The target is the molybdopterin synthase sulfur carrier subunit from a Planctomycetota bacterium: MAIVHVPPQMQELTGGLTEVEAEGDSLRRLVSNLDTAYPGFKGRLIKDDLIAPGLAISIDNVVTSRGIFAEVLQDSVIHIIPAISGGR

The starting design is a 94-residue minibinder: SLFPKLNLLGLFDKSVKELEEDMKKYEDDPDLKKAVGKQFVKIQELIFRALKGSASKEEKEEFKKRLRELKKEKGQYLKSEEFKKFFDAVMNDQ

In silico complex, binder last:
Amino acid sequence: MAIVHVPPQMQELTGGLTEVEAEGDSLRRLVSNLDTAYPGFKGRLIKDDLIAPGLAISIDNVVTSRGIFAEVLQDSVIHIIPAISGGR
Amino acid sequence: SLFPKLNLLGLFDKSVKELEEDMKKYEDDPDLKKAVGKQFVKIQELIFRALKGSASKEEKEEFKKRLRELKKEKGQYLKSEEFKKFFDAVMNDQ
Repeated sequence: MAIVHVPPQMQELTGGLTEVEAEGDSLRRLVSNLDTAYPGFKGRLIKDDLIAPGLAISIDNVVTSRGIFAEVLQDSVIHIIPAISGGR
Repeated sequence: SLFPKLNLLGLFDKSVKELEEDMKKYEDDPDLKKAVGKQFVKIQELIFRALKGSASKEEKEEFKKRLRELKKEKGQYLKSEEFKKFFDAVMNDQ
């Protein structure tokens, strides 16, 4: 399972958890699974099949050029990075 | 980080390979193919913006050349209004 670091702005969706686990071999599948476990994540993370404006998502400390089609490995670490919180 | 100060034209080449792989992977899903195309245009906009800010005239012209070739060779993947607007903007950039 991948570990997802949840930014403060979205921790209401997880009941306050700063990190959650999710399955999926791509960001697209992972976000779908994340939304099933924590309703509301998909609507925050994806808009019109793109990563939502004002966000970056890193996978193993790399912001991907493939967007929602980026591959996710079993032990990947994912950071959701709001643009307002600055840097990446 | 970030777009490193590295090879922006290399990033173009990588994104083209990813486009081809994803279009083949999702060839039977028109909605996903449309999404792959949107993502590709988004990355090209970022690359070109970076080129305008720091690249030599030669690098900009090479990007334009590669984009024209891509449109001719892979135009079947690049029919969106988003790509058409981006392409026209690039070709009209001085």

The site is mostly loop, with a few strand residues alongside. One target loop presents the acidic Asp48 and Asp49, followed by the hydrophobic Leu50 and Ile51. Another runs from Val62 and Val63 through the polar Thr64, Ser65 and Arg66 to the aromatic Phe69. Nearby lie the target's Ala56 and the stretch leading to Ile84.

The starting binder meets this surface with two helices. The first brings Glu18 and Asp22 to the target's Ser65 and Arg66, and Tyr26 to its Phe69. The second contributes Leu32, Ala35, Val36, Lys38, Gln39 and Ile43. Each round mutates the parent, meaning the best design so far, and is judged against it. All structures and binding effects here come from computation, and none from measurement.

Round 1 tries L2E/K38R/I47V, and predicted affinity falls. The binder's Lys38 hydrogen-bonds to the backbone of the target's Asp48 and rests against its Leu50. Arginine trades both contacts for a salt bridge with the target's Asp49. Positions 2 and 47 make no lasting contact before or after. The trade may be a poor one, since exposed salt bridges compete with water, but the other two mutations could also be responsible.

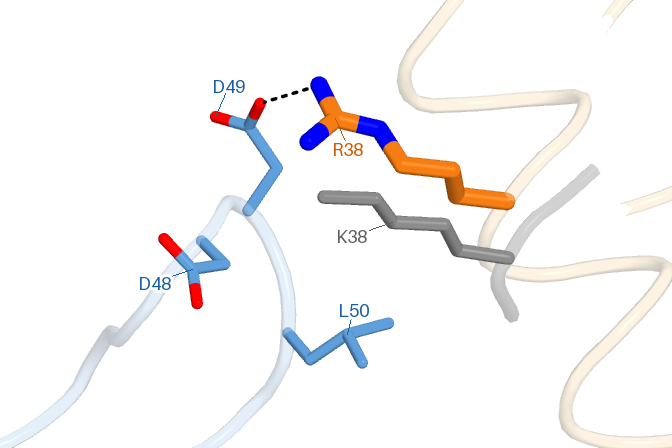
K38R beside the target's Asp48, Asp49 and Leu50, with the old side chain in gray, the new one in orange and target residues in blue. Throughout, dashed lines are the polar contacts of just the one model drawn; the text goes by what most predictions agree on, which may be fewer bonds.

In round 2, D22T is predicted to impair binding severely. Asp22, on the binder's first helix, forms a salt bridge with the target's Arg66. Threonine has no charge to offer the arginine, and its branched side chain is a poor fit for helices. The variant has no reliable modelled pose, which suggests that this charge pair helps position the binder.

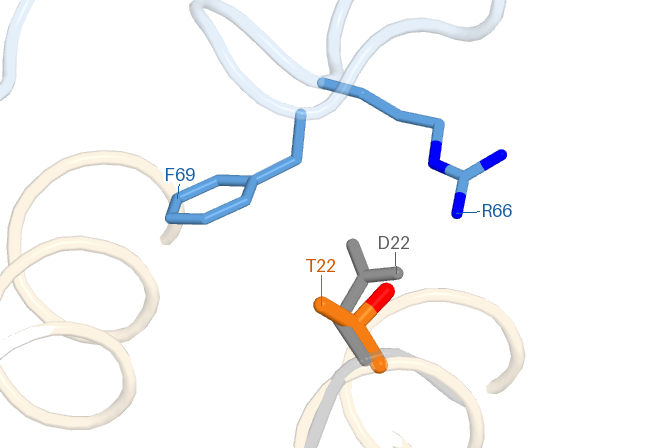
D22T near the target's Arg66 and Phe69, with the variant laid onto the parent's pose.

Round 3 makes Q39F, and predicted affinity drops sharply. The binder's Gln39 lies against the target's Leu50, Arg66 and Gly67, and its amide hydrogen-bonds to the backbone of Ser65. Phenylalanine cannot make that bond and needs more room, either of which could explain why no convincing complex emerges.

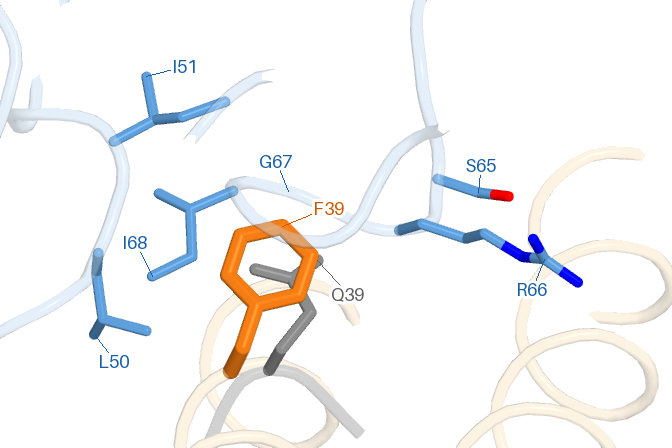
Q39F among the target's Leu50, Ile51, Ser65, Arg66, Gly67 and Ile68.

I43F, in round 4, brings a large fall in predicted affinity. The binder's Ile43 sits on the second helix against the target's Ser65. With a ring in its place, the binding arrangement becomes uncertain. Perhaps the ring is hard to accommodate in the starting pose, though there are no dependable new contacts to confirm that.

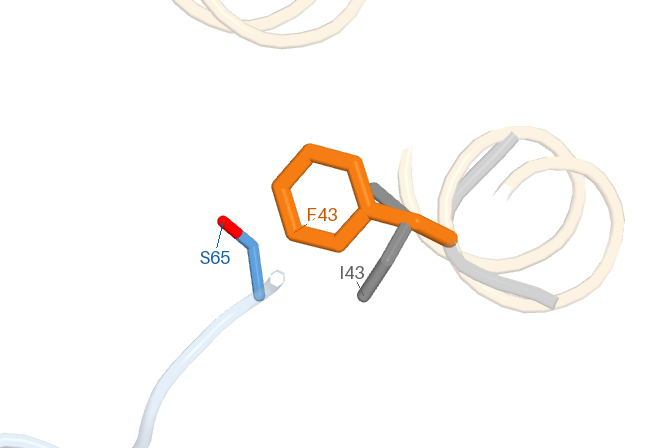
I43F next to the target's Ser65, with the variant superimposed on the parent's pose.

Round 5 combines L2E/D22T/G53E and is predicted to impair binding greatly. The binder's Leu2 and Gly53 have no stable hold on the target in the parent, while Asp22 again gives up its salt bridge to the target's Arg66. The complex is left without a clear pose. D22T did as much alone, so this round says little about the other two mutations.

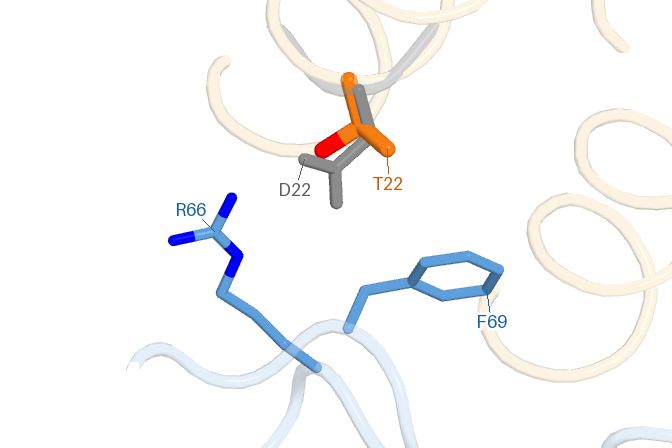
D22T with the target's Arg66 and Phe69, shown by overlaying the variant on the parent's pose.

With K14S in round 6, predicted affinity falls steeply. Lys14, on the binder's first helix, only grazes the target's Ser65, yet the serine variant cannot be placed with confidence. So light a contact does not explain the result. Serine's weaker preference for helices is one possibility.

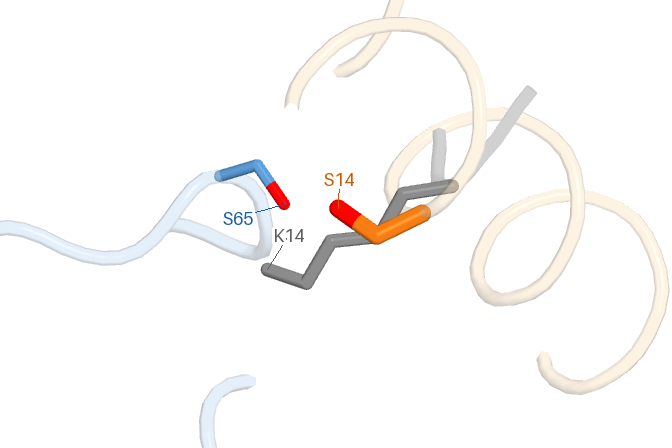
K14S near the target's Ser65.

Round 7 tests L32E, which is predicted to impair binding heavily. The binder's Leu32 leans on the target's Arg28 and Phe69. Glutamate might in principle pair with the arginine, but it also puts a charge against the face of a hydrophobic ring. No well-defined pose survives, suggesting that this spot prefers a nonpolar side chain.

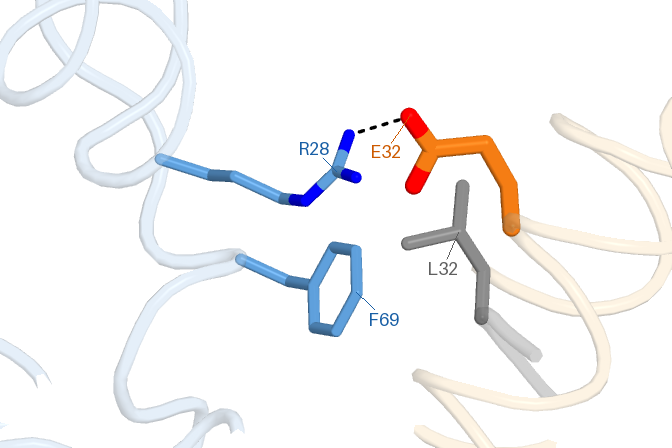
L32E beside the target's Arg28 and Phe69.

Round 8 introduces L32A/A35L/I43F, and predicted affinity rises. Shrinking the binder's residue 32 to alanine releases the target's Arg28 but keeps Phe69. One helical turn along, Leu35 presents more hydrophobic surface than alanine did to the target's Asp49 and Phe69. The binder's Phe43 now reaches the target's Val63 as well as Ser65.

The whole pose shifts, too. The binder's Gln39 leaves the target's Arg66 and moves its hydrogen bond from the backbone of Ser65 to that of Ile51. The binder's Lys38 loses its bond to the target's Asp48, while its Lys25 gains a salt bridge with the target's Glu71, at the price of approaching the like-charged Arg66. Since I43F alone was predicted to be very damaging, the mutations seem to depend on one another, perhaps because the shifted pose makes room for the ring. None can take the credit alone, and all three pass into the new parent.

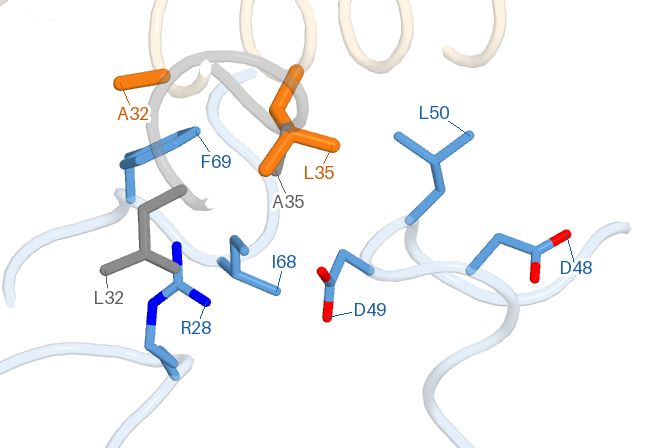
A35L and L32A with the target's Arg28, Asp48, Asp49, Leu50, Ile68 and Phe69.

In round 9, S15K/Y26F/F43W sends predicted affinity far down. In the parent, the binder's Ser15 just brushes the target's Ser65, Tyr26 rests on its Phe69, and Phe43 covers its Val63 and Ser65. The mutations add a long charged side chain, remove a hydroxyl and enlarge a ring, and the resulting pose is unreliable. Crowding around the target's Ser65 is plausible, but the three effects cannot be separated.

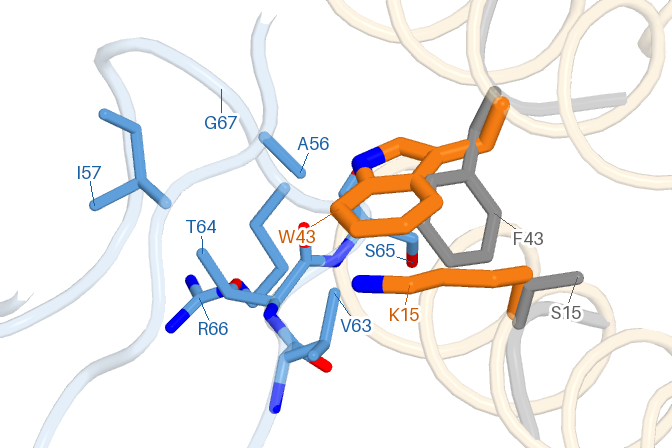
F43W and S15K near the target's Ala56, Ile57 and Val63 through Gly67, with the variant laid onto the parent's pose.

Round 10 takes L2E by itself, and predicted affinity is essentially unchanged. In the current parent, Leu2 in the binder's N-terminal loop touches the target's Ala56, Ile81 and Ala83. Glutamate keeps none of these contacts, so they appear to be worth little, as may happen in a flexible tail. The parent retains leucine.

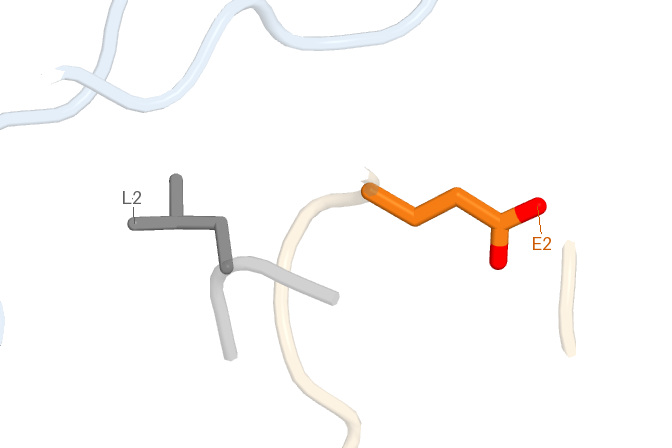
L2E, with the parent binder laid onto the variant's pose and no target residue close enough to draw.

K25Y/A32W/Q39L, in round 11, is predicted to impair binding drastically. Tyrosine at the binder's position 25 removes the repulsion with the target's Arg66, but also the salt bridge with its Glu71. Tryptophan puts a very large ring where Ala32 meets the target's Phe69. Leucine cannot reproduce the hydrogen bond from the binder's Gln39 to the backbone of the target's Ile51. No trustworthy pose remains and any of the three could be at fault, although both hydrophobic replacements for Gln39 have now appeared in poorly ranked designs.

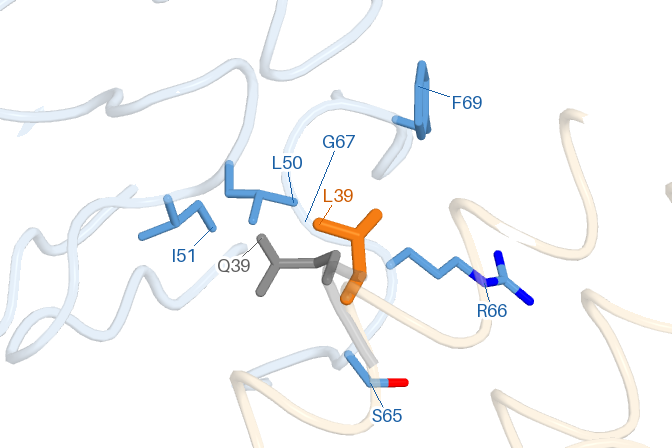
Q39L among the target's Leu50, Ile51, Ser65, Arg66, Gly67 and Phe69.

Round 12 makes G53E alone, and predicted affinity rises substantially. Gly53, on the binder's second helix, has no persistent target contact, and glutamate only skims the target's Ile84 and Ser85. Elsewhere, the binder's Phe3 settles onto the target's Ala56 and Ala83, and its Leu11 onto Val63. The new side chain's light touch seems too little to explain the gain, so replacing a flexible glycine may work mainly by steadying the helix. G53E joins the parent. In round 5, any benefit it had was probably masked by D22T.

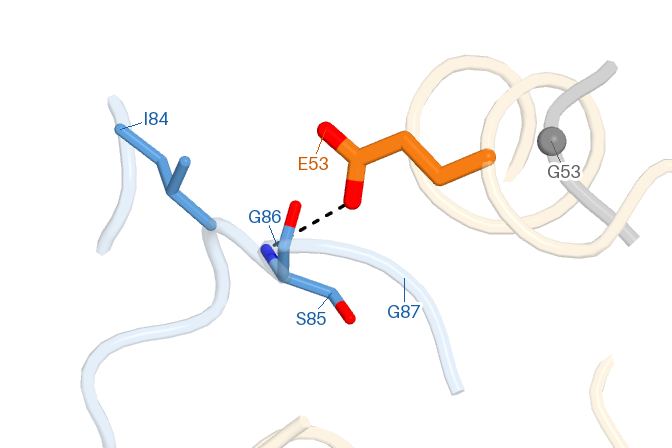
G53E next to the target's Ile84, Ser85, Gly86 and Gly87.

E18S, in round 13, leaves predicted affinity about where it was. The binder's Glu18 hydrogen-bonds to both the side chain and the backbone of the target's Ser65, and lies against Arg66. Serine keeps only the Arg66 contact. The binder's Phe3, Leu11 and Lys14 also slip off the target's Ala83, Val63 and Val62, respectively. The lost hydrogen bonds seem to add little net value, perhaps because water can replace them. Glu18 stays in the parent.

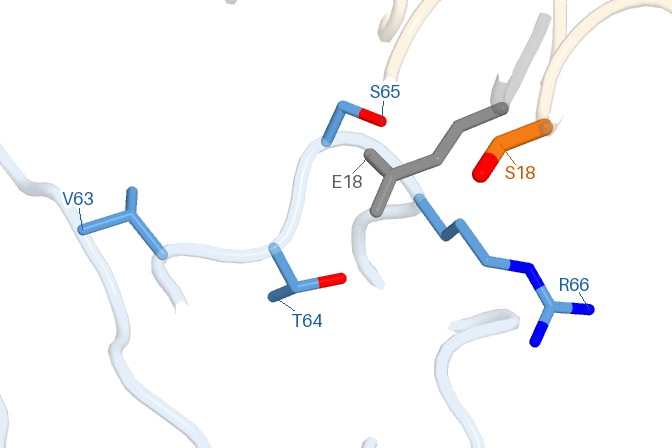
E18S beside the target's Val63, Thr64, Ser65 and Arg66.

Round 14 tries F43H, and predicted affinity falls a long way. The binder's Phe43 now spans the target's Val63, Thr64 and Ser65. Histidine still reaches Val63 and Ser65 but misses Thr64, and the binder's Phe3 and Leu11 lose the contacts they gained in round 12. In this pose, a smaller and more polar ring appears to be an inadequate cover for the patch.

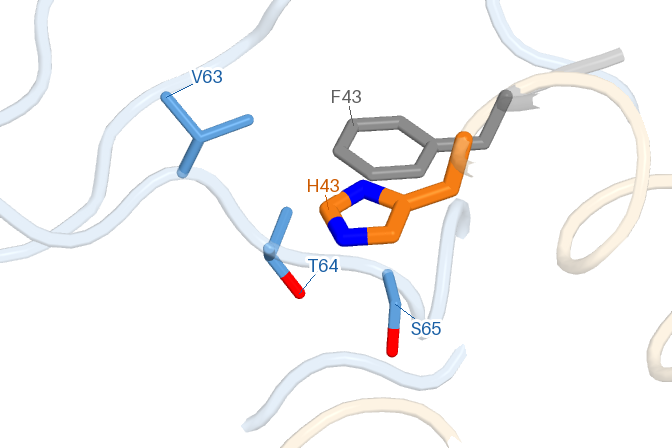
F43H against the target's Val63, Thr64 and Ser65.

In round 15, Y26K is predicted to impair binding. Lysine still touches the target's Phe69, but a flexible chain probably matches that ring less well than tyrosine does. The binder's first helix also loosens: Leu11 leaves the target's Val63, and Lys14 and Glu18 lose their hydrogen bonds to the backbone of the target's Val63 and Ser65. New contacts from the binder's Leu2 and Phe3 to the target's Ile81 and Val63 do not make up the difference.

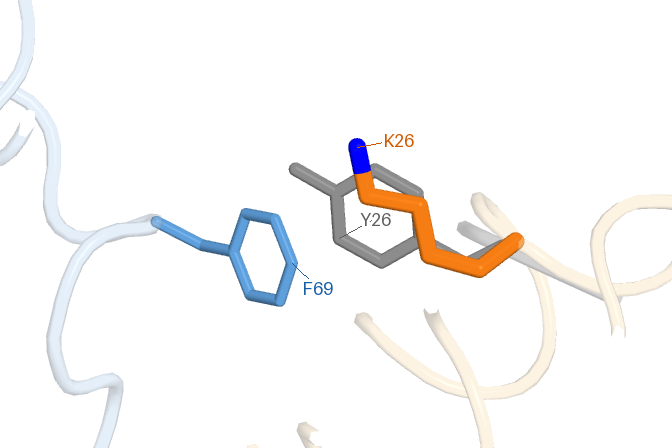
Y26K next to the target's Phe69.

Round 16 restores a starting residue with L35A, and predicted affinity drops markedly. In the parent, the binder's Leu35 nestles among the target's Asp49, Leu50, Ile68 and Phe69, bridging two loops. Alanine reaches only Phe69, presumably leaving a gap. This single mutation shows how much the current design relies on Leu35 in the predictions.

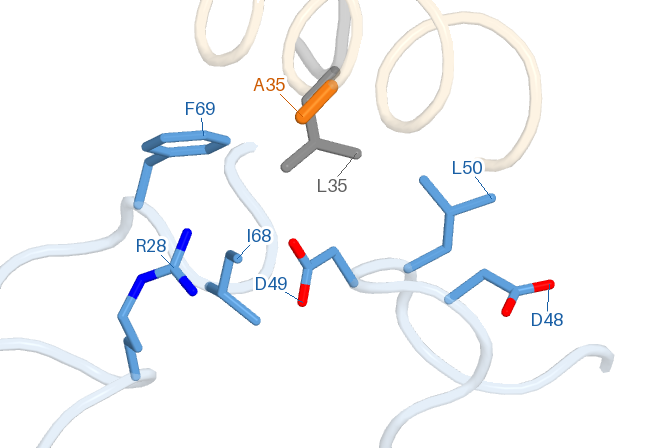
L35A with the target's Arg28, Asp48, Asp49, Leu50, Ile68 and Phe69.

L35F follows in round 17 and is predicted to impair binding severely. Phenylalanine touches the same target residues as leucine, while the binder's Gln39 shifts its packing from the target's Ile51 to Leu50. The contacts alone hardly explain so large a loss. Taken with the alanine result, it suggests that shape matters here: leucine fills the space, whereas a flat, rigid ring may fit awkwardly and disturb its neighbors.

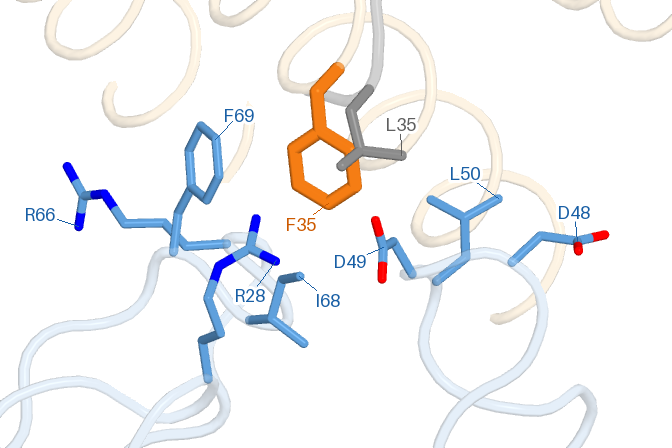
L35F amid the target's Arg28, Asp48, Asp49, Leu50, Arg66, Ile68 and Phe69.

With F3L in round 18, predicted affinity holds roughly steady. The binder's Phe3 lies on the target's Ala56 and Ala83, and leucine makes no lasting contact in its place. As with position 2, packing by this tail looks dispensable, which also argues that Phe3 was not the main source of the gain in round 12. The parent keeps phenylalanine.

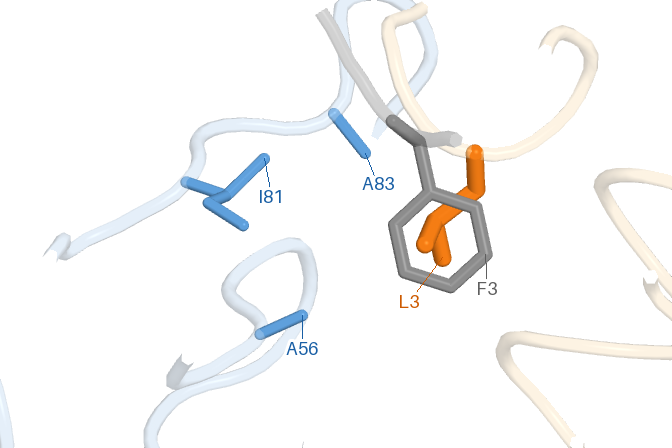
F3L near the target's Ala56, Ile81 and Ala83.

Round 19 tests L6H, which is predicted to improve binding. Position 6 lies in the binder's N-terminal loop, and neither leucine nor histidine there makes a sustained target contact. The binder's Leu2, however, gains contacts with the target's His79 and Ile81. Histidine may change how the loop lies, but since earlier Leu2 contacts counted for little, the cause remains uncertain. The mutation is kept.

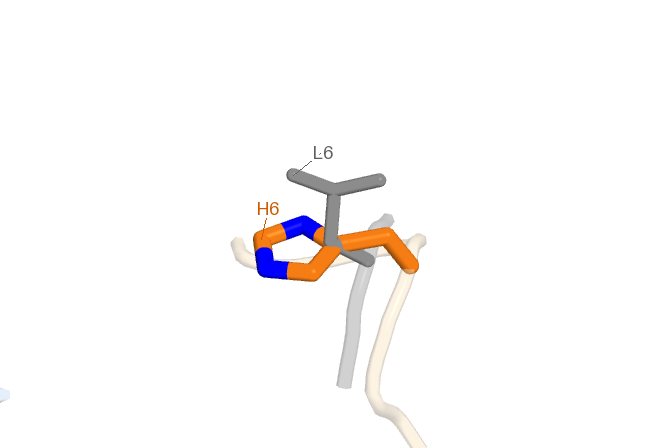
L6H, with no target residue near enough to be drawn.

The best design overall carries L6H/L32A/A35L/I43F/G53E. Its modelled interface is confident, and its predicted affinity is far above that of the starting design.

Its sequence is: SLFPKHNLLGLFDKSVKELEEDMKKYEDDPDAKKLVGKQFVKFQELIFRALKESASKEEKEEFKKRLRELKKEKGQYLKSEEFKKFFDAVMNDQ

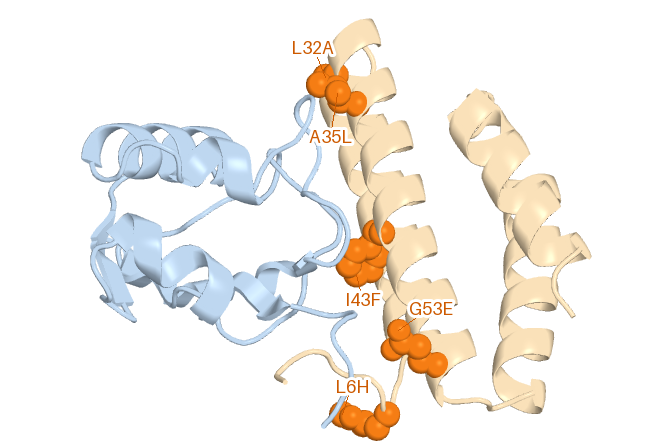
The final complex, with the target in pale blue, the binder in pale orange and the side chains that differ from the start as orange spheres.

For this target, the predictions favor closely fitted hydrophobic side chains on the binder's second helix. Position 35 prefers leucine against the target's Asp49, Leu50 and Phe69, with alanine and phenylalanine both doing much worse. Position 43 prefers phenylalanine over histidine on the target's Val63 to Ser65, though the ring was accepted only in designs that also carried Ala32 and Leu35. Around the target's Phe69, the favored arrangement is an aromatic Tyr26 with nonpolar Ala32 and Val36. Charged replacements at 26 or 32 are best avoided.

Among the polar positions, the predictions favor an acidic residue at 22 to pair with the target's Arg66, and glutamine at 39, where it can hydrogen-bond to the target's backbone and a hydrophobic side chain cannot. They also favor lysine over serine at 14, a residue that in the final design bonds to the backbone of the target's Val63. At the margins, glutamate beats glycine at 53 and histidine beats leucine at 6, probably through effects on the binder's own shape. The contacts of the binder's Leu2 and Phe3 and the hydrogen bonds of its Glu18 can each be given up at little predicted cost, so those positions offer the most freedom.